Client: The target is a DUF4325 domain-containing protein from Xanthomonadaceae: MHSGEEFREDVARALLQQYEHVVFDLSGAAGYSSGFLDEAFGGLVRYYKIEELRQRIEIVAEDDPGAVETAWARIKDADKEARH

The starting nanobody is: EVQLVESGGGLVQAGGSLRLSCAASGRTSSIDAIGWFRQAPGKERTFVARIDLSSGSTYYADSVKGRFTISRDNAKNTVYLQMNSLKPEDTAIYYCAAYERVGGVYVLLYWGQGTQVTVSS

The two are predicted to dock like this:
Amino acid sequence: MHSGEEFREDVARALLQQYEHVVFDLSGAAGYSSGFLDEAFGGLVRYYKIEELRQRIEIVAEDDPGAVETAWARIKDADKEARH
Amino acid sequence: EVQLVESGGGLVQAGGSLRLSCAASGRTSSIDAIGWFRQAPGKERTFVARIDLSSGSTYYADSVKGRFTISRDNAKNTVYLQMNSLKPEDTAIYYCAAYERVGGVYVLLYWGQGTQVTVSS
Repeated sequence: MHSGEEFREDVARALLQQYEHVVFDLSGAAGYSSGFLDEAFGGLVRYYKIEELRQRIEIVAEDDPGAVETAWARIKDADKEARH
Repeated sequence: EVQLVESGGGLVQAGGSLRLSCAASGRTSSIDAIGWFRQAPGKERTFVARIDLSSGSTYYADSVKGRFTISRDNAKNTVYLQMNSLKPEDTAIYYCAAYERVGGVYVLLYWGQGTQVTVSS
């Protein structure tokens, strides 16, 4: 897995097409760049409304709760920028 | 194949308490987390709480934090939801759900049939 875009398209989208609720566990990683989080989670608003994402995904990081906040901030920012 | 059976629902006055139980059976060794969802009339099912069965870590929706507690009895494959300080807004069908882990991702695979909780004012 080389990028947040690959994670979004190959993992996150595939799981959301198959399962009603998915939990992404970011725990134990050395860290996630804001670019990765923007591509992986922010990019989901291309396919899902933010309200739907709040109901269908959970993001957890026991050792880095700031990453969870950042991922959701990227989703909110992407939703605002994608407004049409 | 996993079966989940909820129990403990009922009618309670606002401010009261209920304890829901979720008994898991079948191929339970494959289950990595158990959680609760609820569905109010005319609304979509929403997350309430989850417990990771290996770590014991718990997670809660903001609307129930401080009022609800999820816990487990590993010996009996049973998970509990203690609901305190109940409000009319907590009225819903409560569903138990079970997850399997695939890499760094939990996917929800199994649903119970639901138990009704009604909170009157």

Consultant: All structures and binding effects here are computed predictions, not measurements.

Client: Numbering each chain sequentially, take the binder's Ala33, in CDR1, which has no steady target contact. True or false: Ala33→Leu binds less tightly than our first reference, the starting design.

Consultant: False; it is predicted to bind more tightly and becomes the reference. Leu33 reaches target Val23, probably adding hydrophobic contact that alanine is too short to make. Nearby, the binder's Arg50 leaves Val23, and its Tyr59 shifts from target Val60 and Glu62 to Glu58.

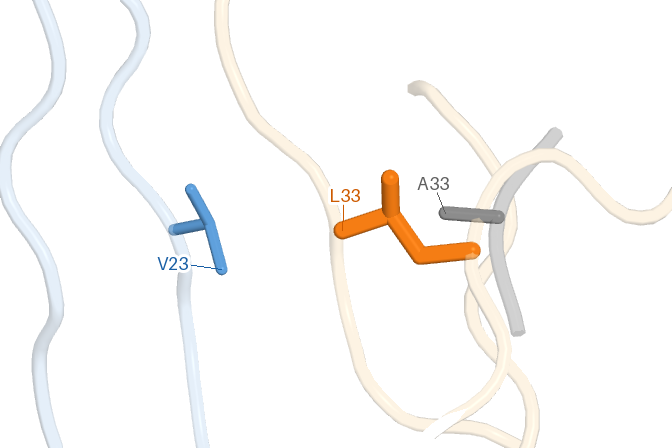
Ala33→Leu beside target Val23, with the old side chain gray, the new one orange and target residues blue. Here and below, any dashes link polar atoms that lie close in one sampled model; the text counts only contacts that most of the models share.

Client: The binder's Tyr59, in CDR2, now rests against target Glu58. Does Tyr59→Leu hold on as well?

Consultant: No, its predicted hold is weaker. Leucine still touches Glu58, so the contacts don't explain the loss.

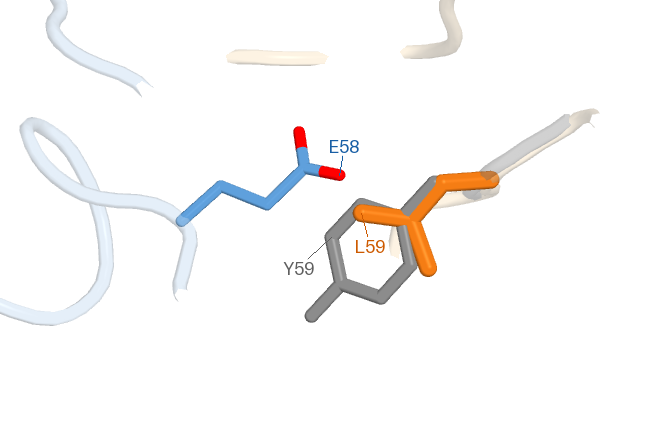
Tyr59→Leu beside target Glu58.

Client: In CDR3, Tyr99 hydrogen-bonds to target His21 and packs against Val23. What's Tyr99→Met likely to do to binding?

Consultant: Likely diminish it sharply, with no reliable bound structure emerging. Methionine lacks the ring and hydroxyl that presumably let tyrosine serve both partners.

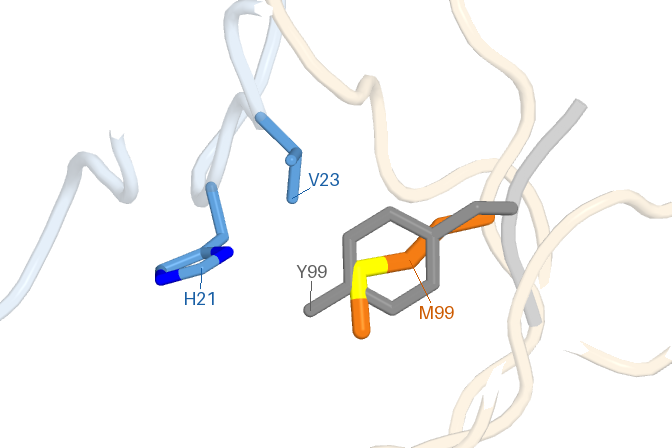
Tyr99→Met laid onto the reference pose, near target His21 and Val23.

Client: Arg50 in CDR2 forms a salt bridge with target Glu58. If the reference acquires Arg50→Lys, which way does binding move?

Consultant: Far downward, most likely, and the binder's placement becomes uncertain. Positive charge alone seems insufficient; arginine's reach and forked hydrogen-bonding tip may matter.

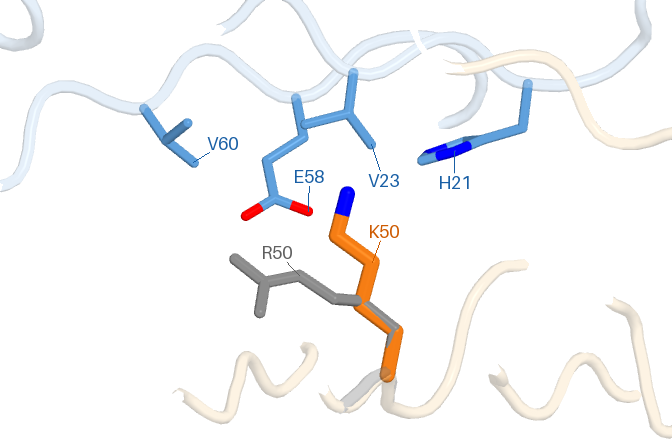
Arg50→Lys laid onto the reference pose, near target Glu58 and Val23.

Client: The binder's Ser55 grazes target Glu62, Arg101 salt-bridges to target Asp25, and Tyr106 packs against Val23 and Asp25 while bonding backbone to backbone with Val23. Is Ser55→His/Arg101→His/Tyr106→Phe stronger or weaker than the reference?

Consultant: Weaker, by prediction. His55 still only grazes, and Phe106 keeps tyrosine's contacts. His101 trades the salt bridge for a hydrogen bond, a plausible cost, though no mutation is isolated.

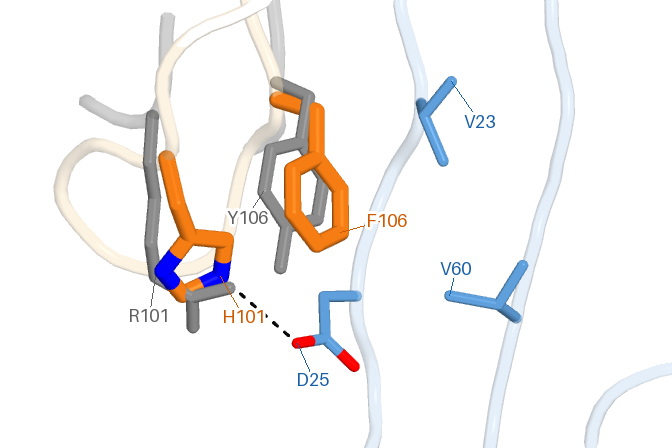
Tyr106→Phe and Arg101→His near target Val23 and Asp25.

Client: The binder's Leu33, Tyr99 and Tyr106 all touch target Val23. True or false: Leu33→Ile/Tyr99→His/Tyr106→Arg would boost affinity.

Consultant: False; predicted affinity drops steeply, leaving no dependable pose. Reshaping three neighbors of Val23, one with a charge, may spoil that hydrophobic cluster.

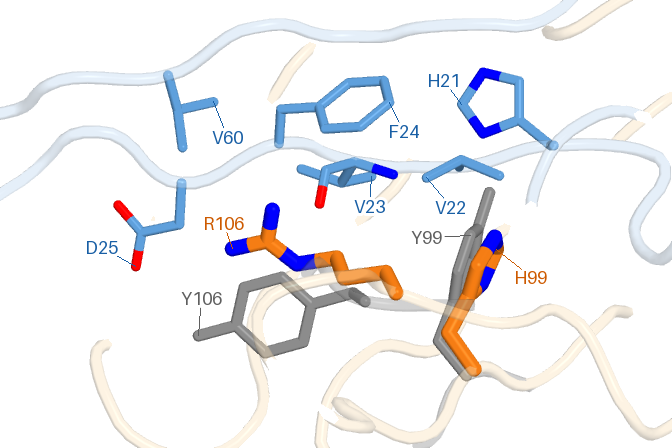
Tyr106→Arg and Tyr99→His laid onto the reference pose, near target His21, Val23 and Asp25.

Client: Back to the binder's Arg50, partner of target Glu58. True or false: Arg50→Glu binds less tightly than the reference.

Consultant: True, far less in the prediction, which settles on no clear complex. Like lysine, glutamate cannot reproduce arginine's pairing, and it probably repels Glu58 too.

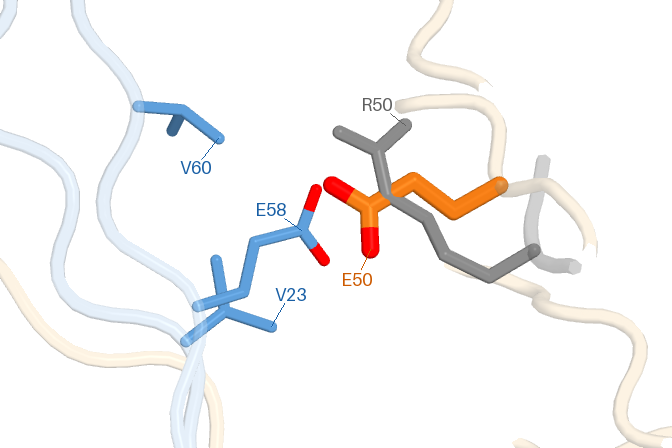
Arg50→Glu near target Glu58, Val23 and Val60.

Client: In CDR3, Val107 and Leu109 lean on target Tyr19, while Tyr99 engages His21 and Val23. Does Tyr99→Gly/Val107→Pro/Leu109→Asp hold on as well?

Consultant: No, it is expected to hold far less well, with no trustworthy placement. Losing Tyr99 could suffice, given the methionine mutant, so this says little about the other two.

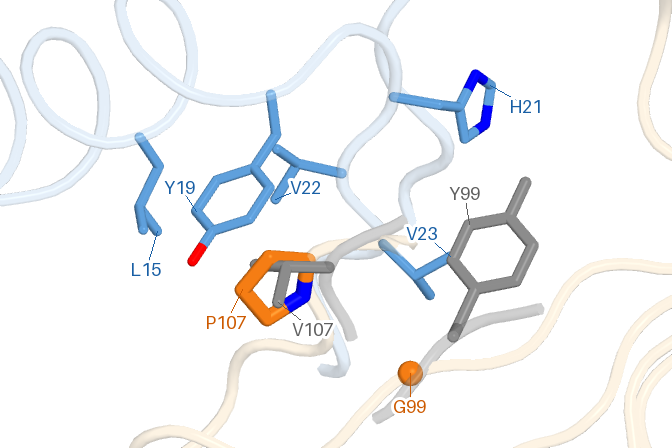
Val107→Pro and Tyr99→Gly near target Tyr19, His21 and Val23.

Client: What's Tyr59→Asp likely to do, at the binder position resting on target Glu58?

Consultant: Likely diminish binding greatly; the pose becomes unreliable. Like leucine, aspartate gives up the broad ring, and it also brings negative charge near Glu58, which may explain the larger loss.

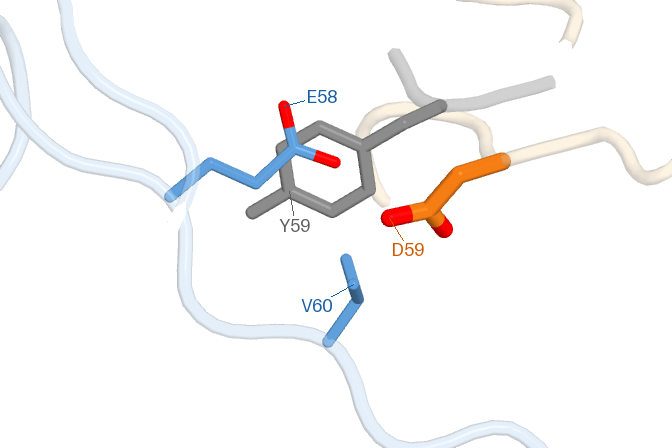
Tyr59→Asp near target Glu58 and Val60.

Client: The binder's Leu108 touches target His21 and bonds to its backbone, as Tyr106 does with Val23, while Tyr59 meets Glu58. Where would Tyr59→Val/Tyr106→Met/Leu108→Arg move binding?

Consultant: Far downward, most likely, without a convincing complex. Losing Tyr59 has already hurt, and Arg108 might crowd the backbone pairing, but the causes can't be separated.

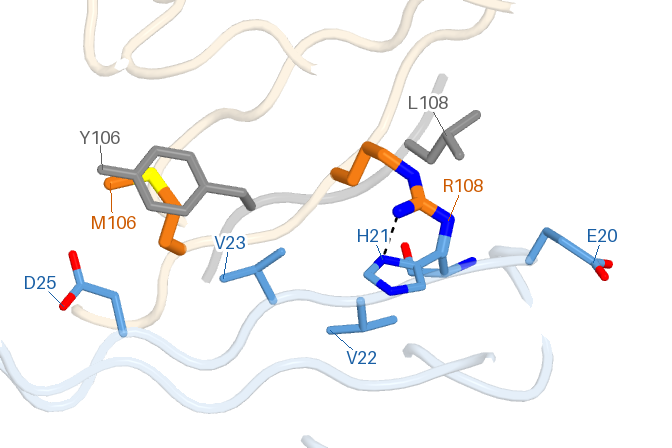
Tyr106→Met and Leu108→Arg near target His21, Val23 and Asp25.

Client: The binder's Val105 nestles against target Leu15, Val22 and Phe24, with Leu33 on Val23 and Val107 on Tyr19. Is Leu33→His/Val105→Glu/Val107→Gln stronger or weaker?

Consultant: Much weaker in the prediction, with no settled pose. Three hydrophobic contacts turn polar together, and burying Glu105 would plausibly be especially costly.

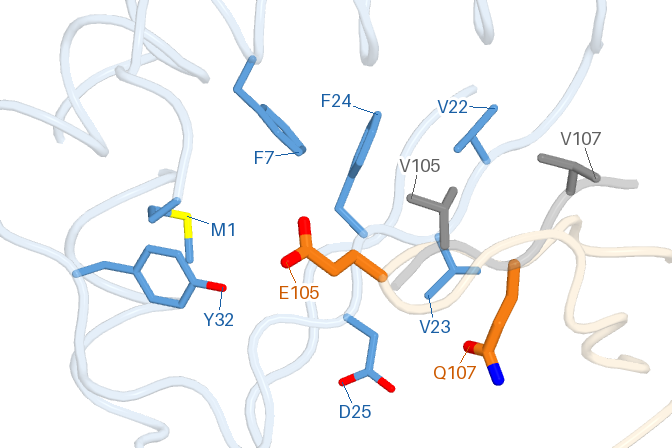
Val105→Glu and Val107→Gln near target Val22, Val23 and Phe24.

Client: The binder's Tyr59, Tyr99 and Val107 meet target Glu58, His21 and Tyr19, respectively. True or false: Tyr59→His/Tyr99→Met/Val107→Tyr would boost affinity.

Consultant: False; computed affinity falls heavily and the placement is doubtful. Tyr99→Met does that alone, and the other mutations evidently don't rescue it.

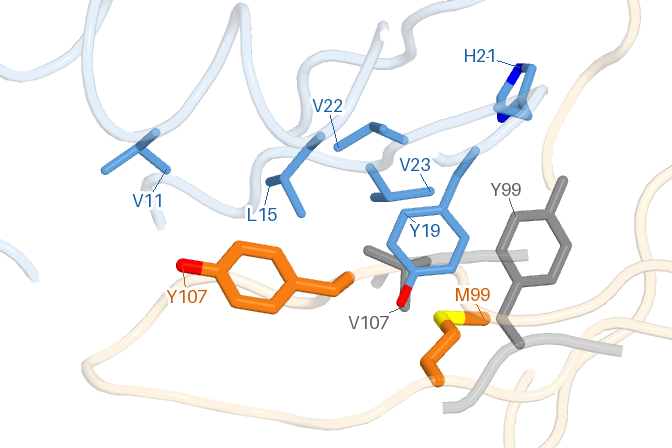
Val107→Tyr and Tyr99→Met near target Tyr19, His21 and Val23.

Client: Gly104 in CDR3 makes a backbone hydrogen bond with target Asp25. True or false: Gly104→Asn binds less tightly than the reference.

Consultant: False; it is predicted to bind more tightly and becomes the reference, keeping Leu33. The same bond persists, so contacts don't explain the gain. Asparagine may steady the loop, since it tolerates some of glycine's unusual backbone angles while being less flexible.

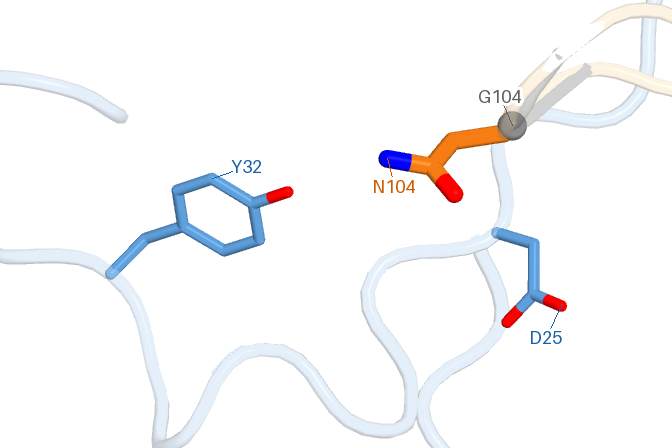
Gly104→Asn near target Asp25 and Tyr32.

Client: The binder's Tyr106 still packs against target Val23 and bonds to its backbone. Does Tyr106→Met alone hold on as well?

Consultant: Yes, about as well by prediction, so the reference stays. Methionine keeps both interactions, suggesting the ring is dispensable. Elsewhere, the binder's Tyr99 gains packing with target His21, while its Arg101 loses packing with Asp25.

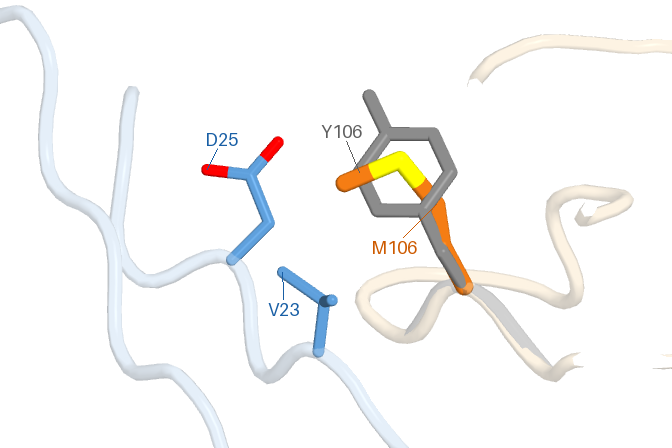
Tyr106→Met near target Val23 and Asp25.

Client: Ser57 in CDR2 has no steady target contact in this reference. What's Ser57→Lys likely to do?

Consultant: Likely diminish binding. Lys57 gains a salt bridge with target Glu62, but other contacts rearrange: despite some gains, the binder's Phe47, Tyr59 and Arg101 lose packing with target His21, Glu58 and Asp25, respectively. The new bridge may not repay that disturbance.

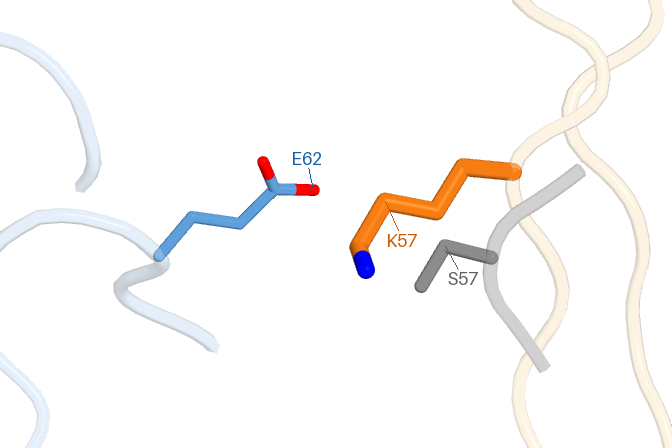
Ser57→Lys beside target Glu62.

Client: The binder's Leu108 now only brushes target Tyr19 and His21. Which way would Leu108→Phe move binding?

Consultant: Far downward, most likely, with no credible pose. There may be too little room for a bulky ring where the backbones approach.

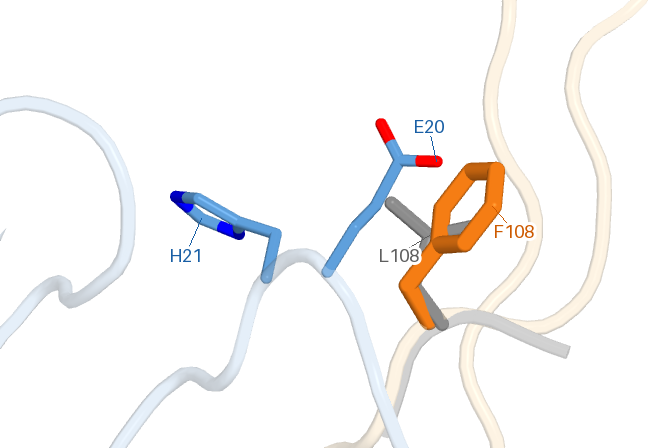
Leu108→Phe near target Glu20 and His21.

Client: In CDR3, Tyr106 pairs with target Val23, Val107 leans on Tyr19, and Leu108 brushes Tyr19 and His21. Is Tyr106→Met/Val107→Pro/Leu108→Ser stronger or weaker?

Consultant: Stronger, by prediction, and it becomes the reference. Met106 and Pro107 preserve the old contacts, while Ser108 packs against target His21 and hydrogen-bonds to its backbone through both main chain and side chain. The binder's Arg45 and Tyr99 also gain packing with target Glu20 and His21, respectively. Met106 alone is neutral, so a better-fitting serine or a loop stiffened by proline may contribute, though neither is isolated.

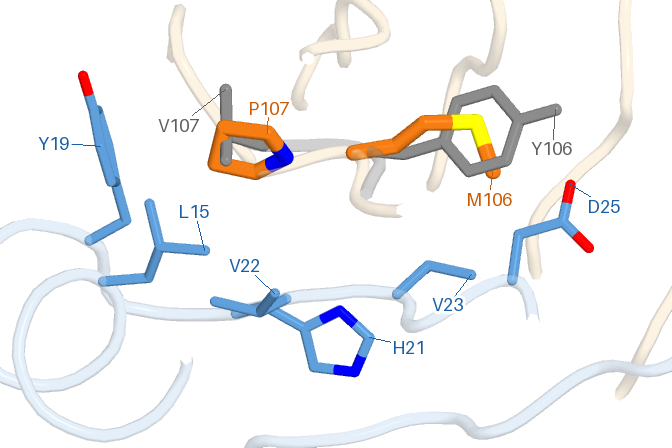
Tyr106→Met and Val107→Pro near target Tyr19, His21 and Val23.

Client: Which design is best overall?

Consultant: That last mutant, carrying Ala33→Leu/Gly104→Asn/Tyr106→Met/Val107→Pro/Leu108→Ser. It has a confidently modelled interface and is predicted to bind far better than the start: EVQLVESGGGLVQAGGSLRLSCAASGRTSSIDLIGWFRQAPGKERTFVARIDLSSGSTYYADSVKGRFTISRDNAKNTVYLQMNSLKPEDTAIYYCAAYERVGNVMPSLYWGQGTQVTVSS

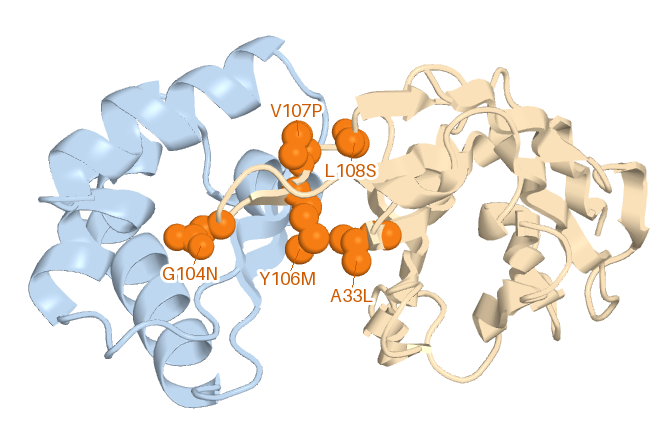
The final complex, target pale blue and binder pale orange, with side chains that differ from the start as orange spheres.

Client: What does this target want from a binder?

Consultant: The predictions favor a CDR3 running along the target's strand, with binder positions 104, 106 and 108 bonding to the backbone of Asp25, Val23 and His21. Asparagine suits 104, tyrosine or methionine suits 106, and small, polar serine fits 108 alongside Pro107.

They also favor hydrophobic cover, with the binder's Leu33 on target Val23, Val105 on Leu15 and Phe24, and Pro107 and Leu109 on Tyr19. Binder Tyr99 serves both His21 and Val23, and Arg50 and Tyr59 meet target Glu58. The binder's Arg45 and Arg101 pair with target Glu20 and Asp25, though neither is tested alone.

They disfavor replacing the binder's Arg50, Tyr59 or Tyr99, adding a bulky ring at 108 and, less certainly, making the hydrophobic contacts polar. Lysine at 57 is also best avoided: an extra salt bridge need not improve predicted binding.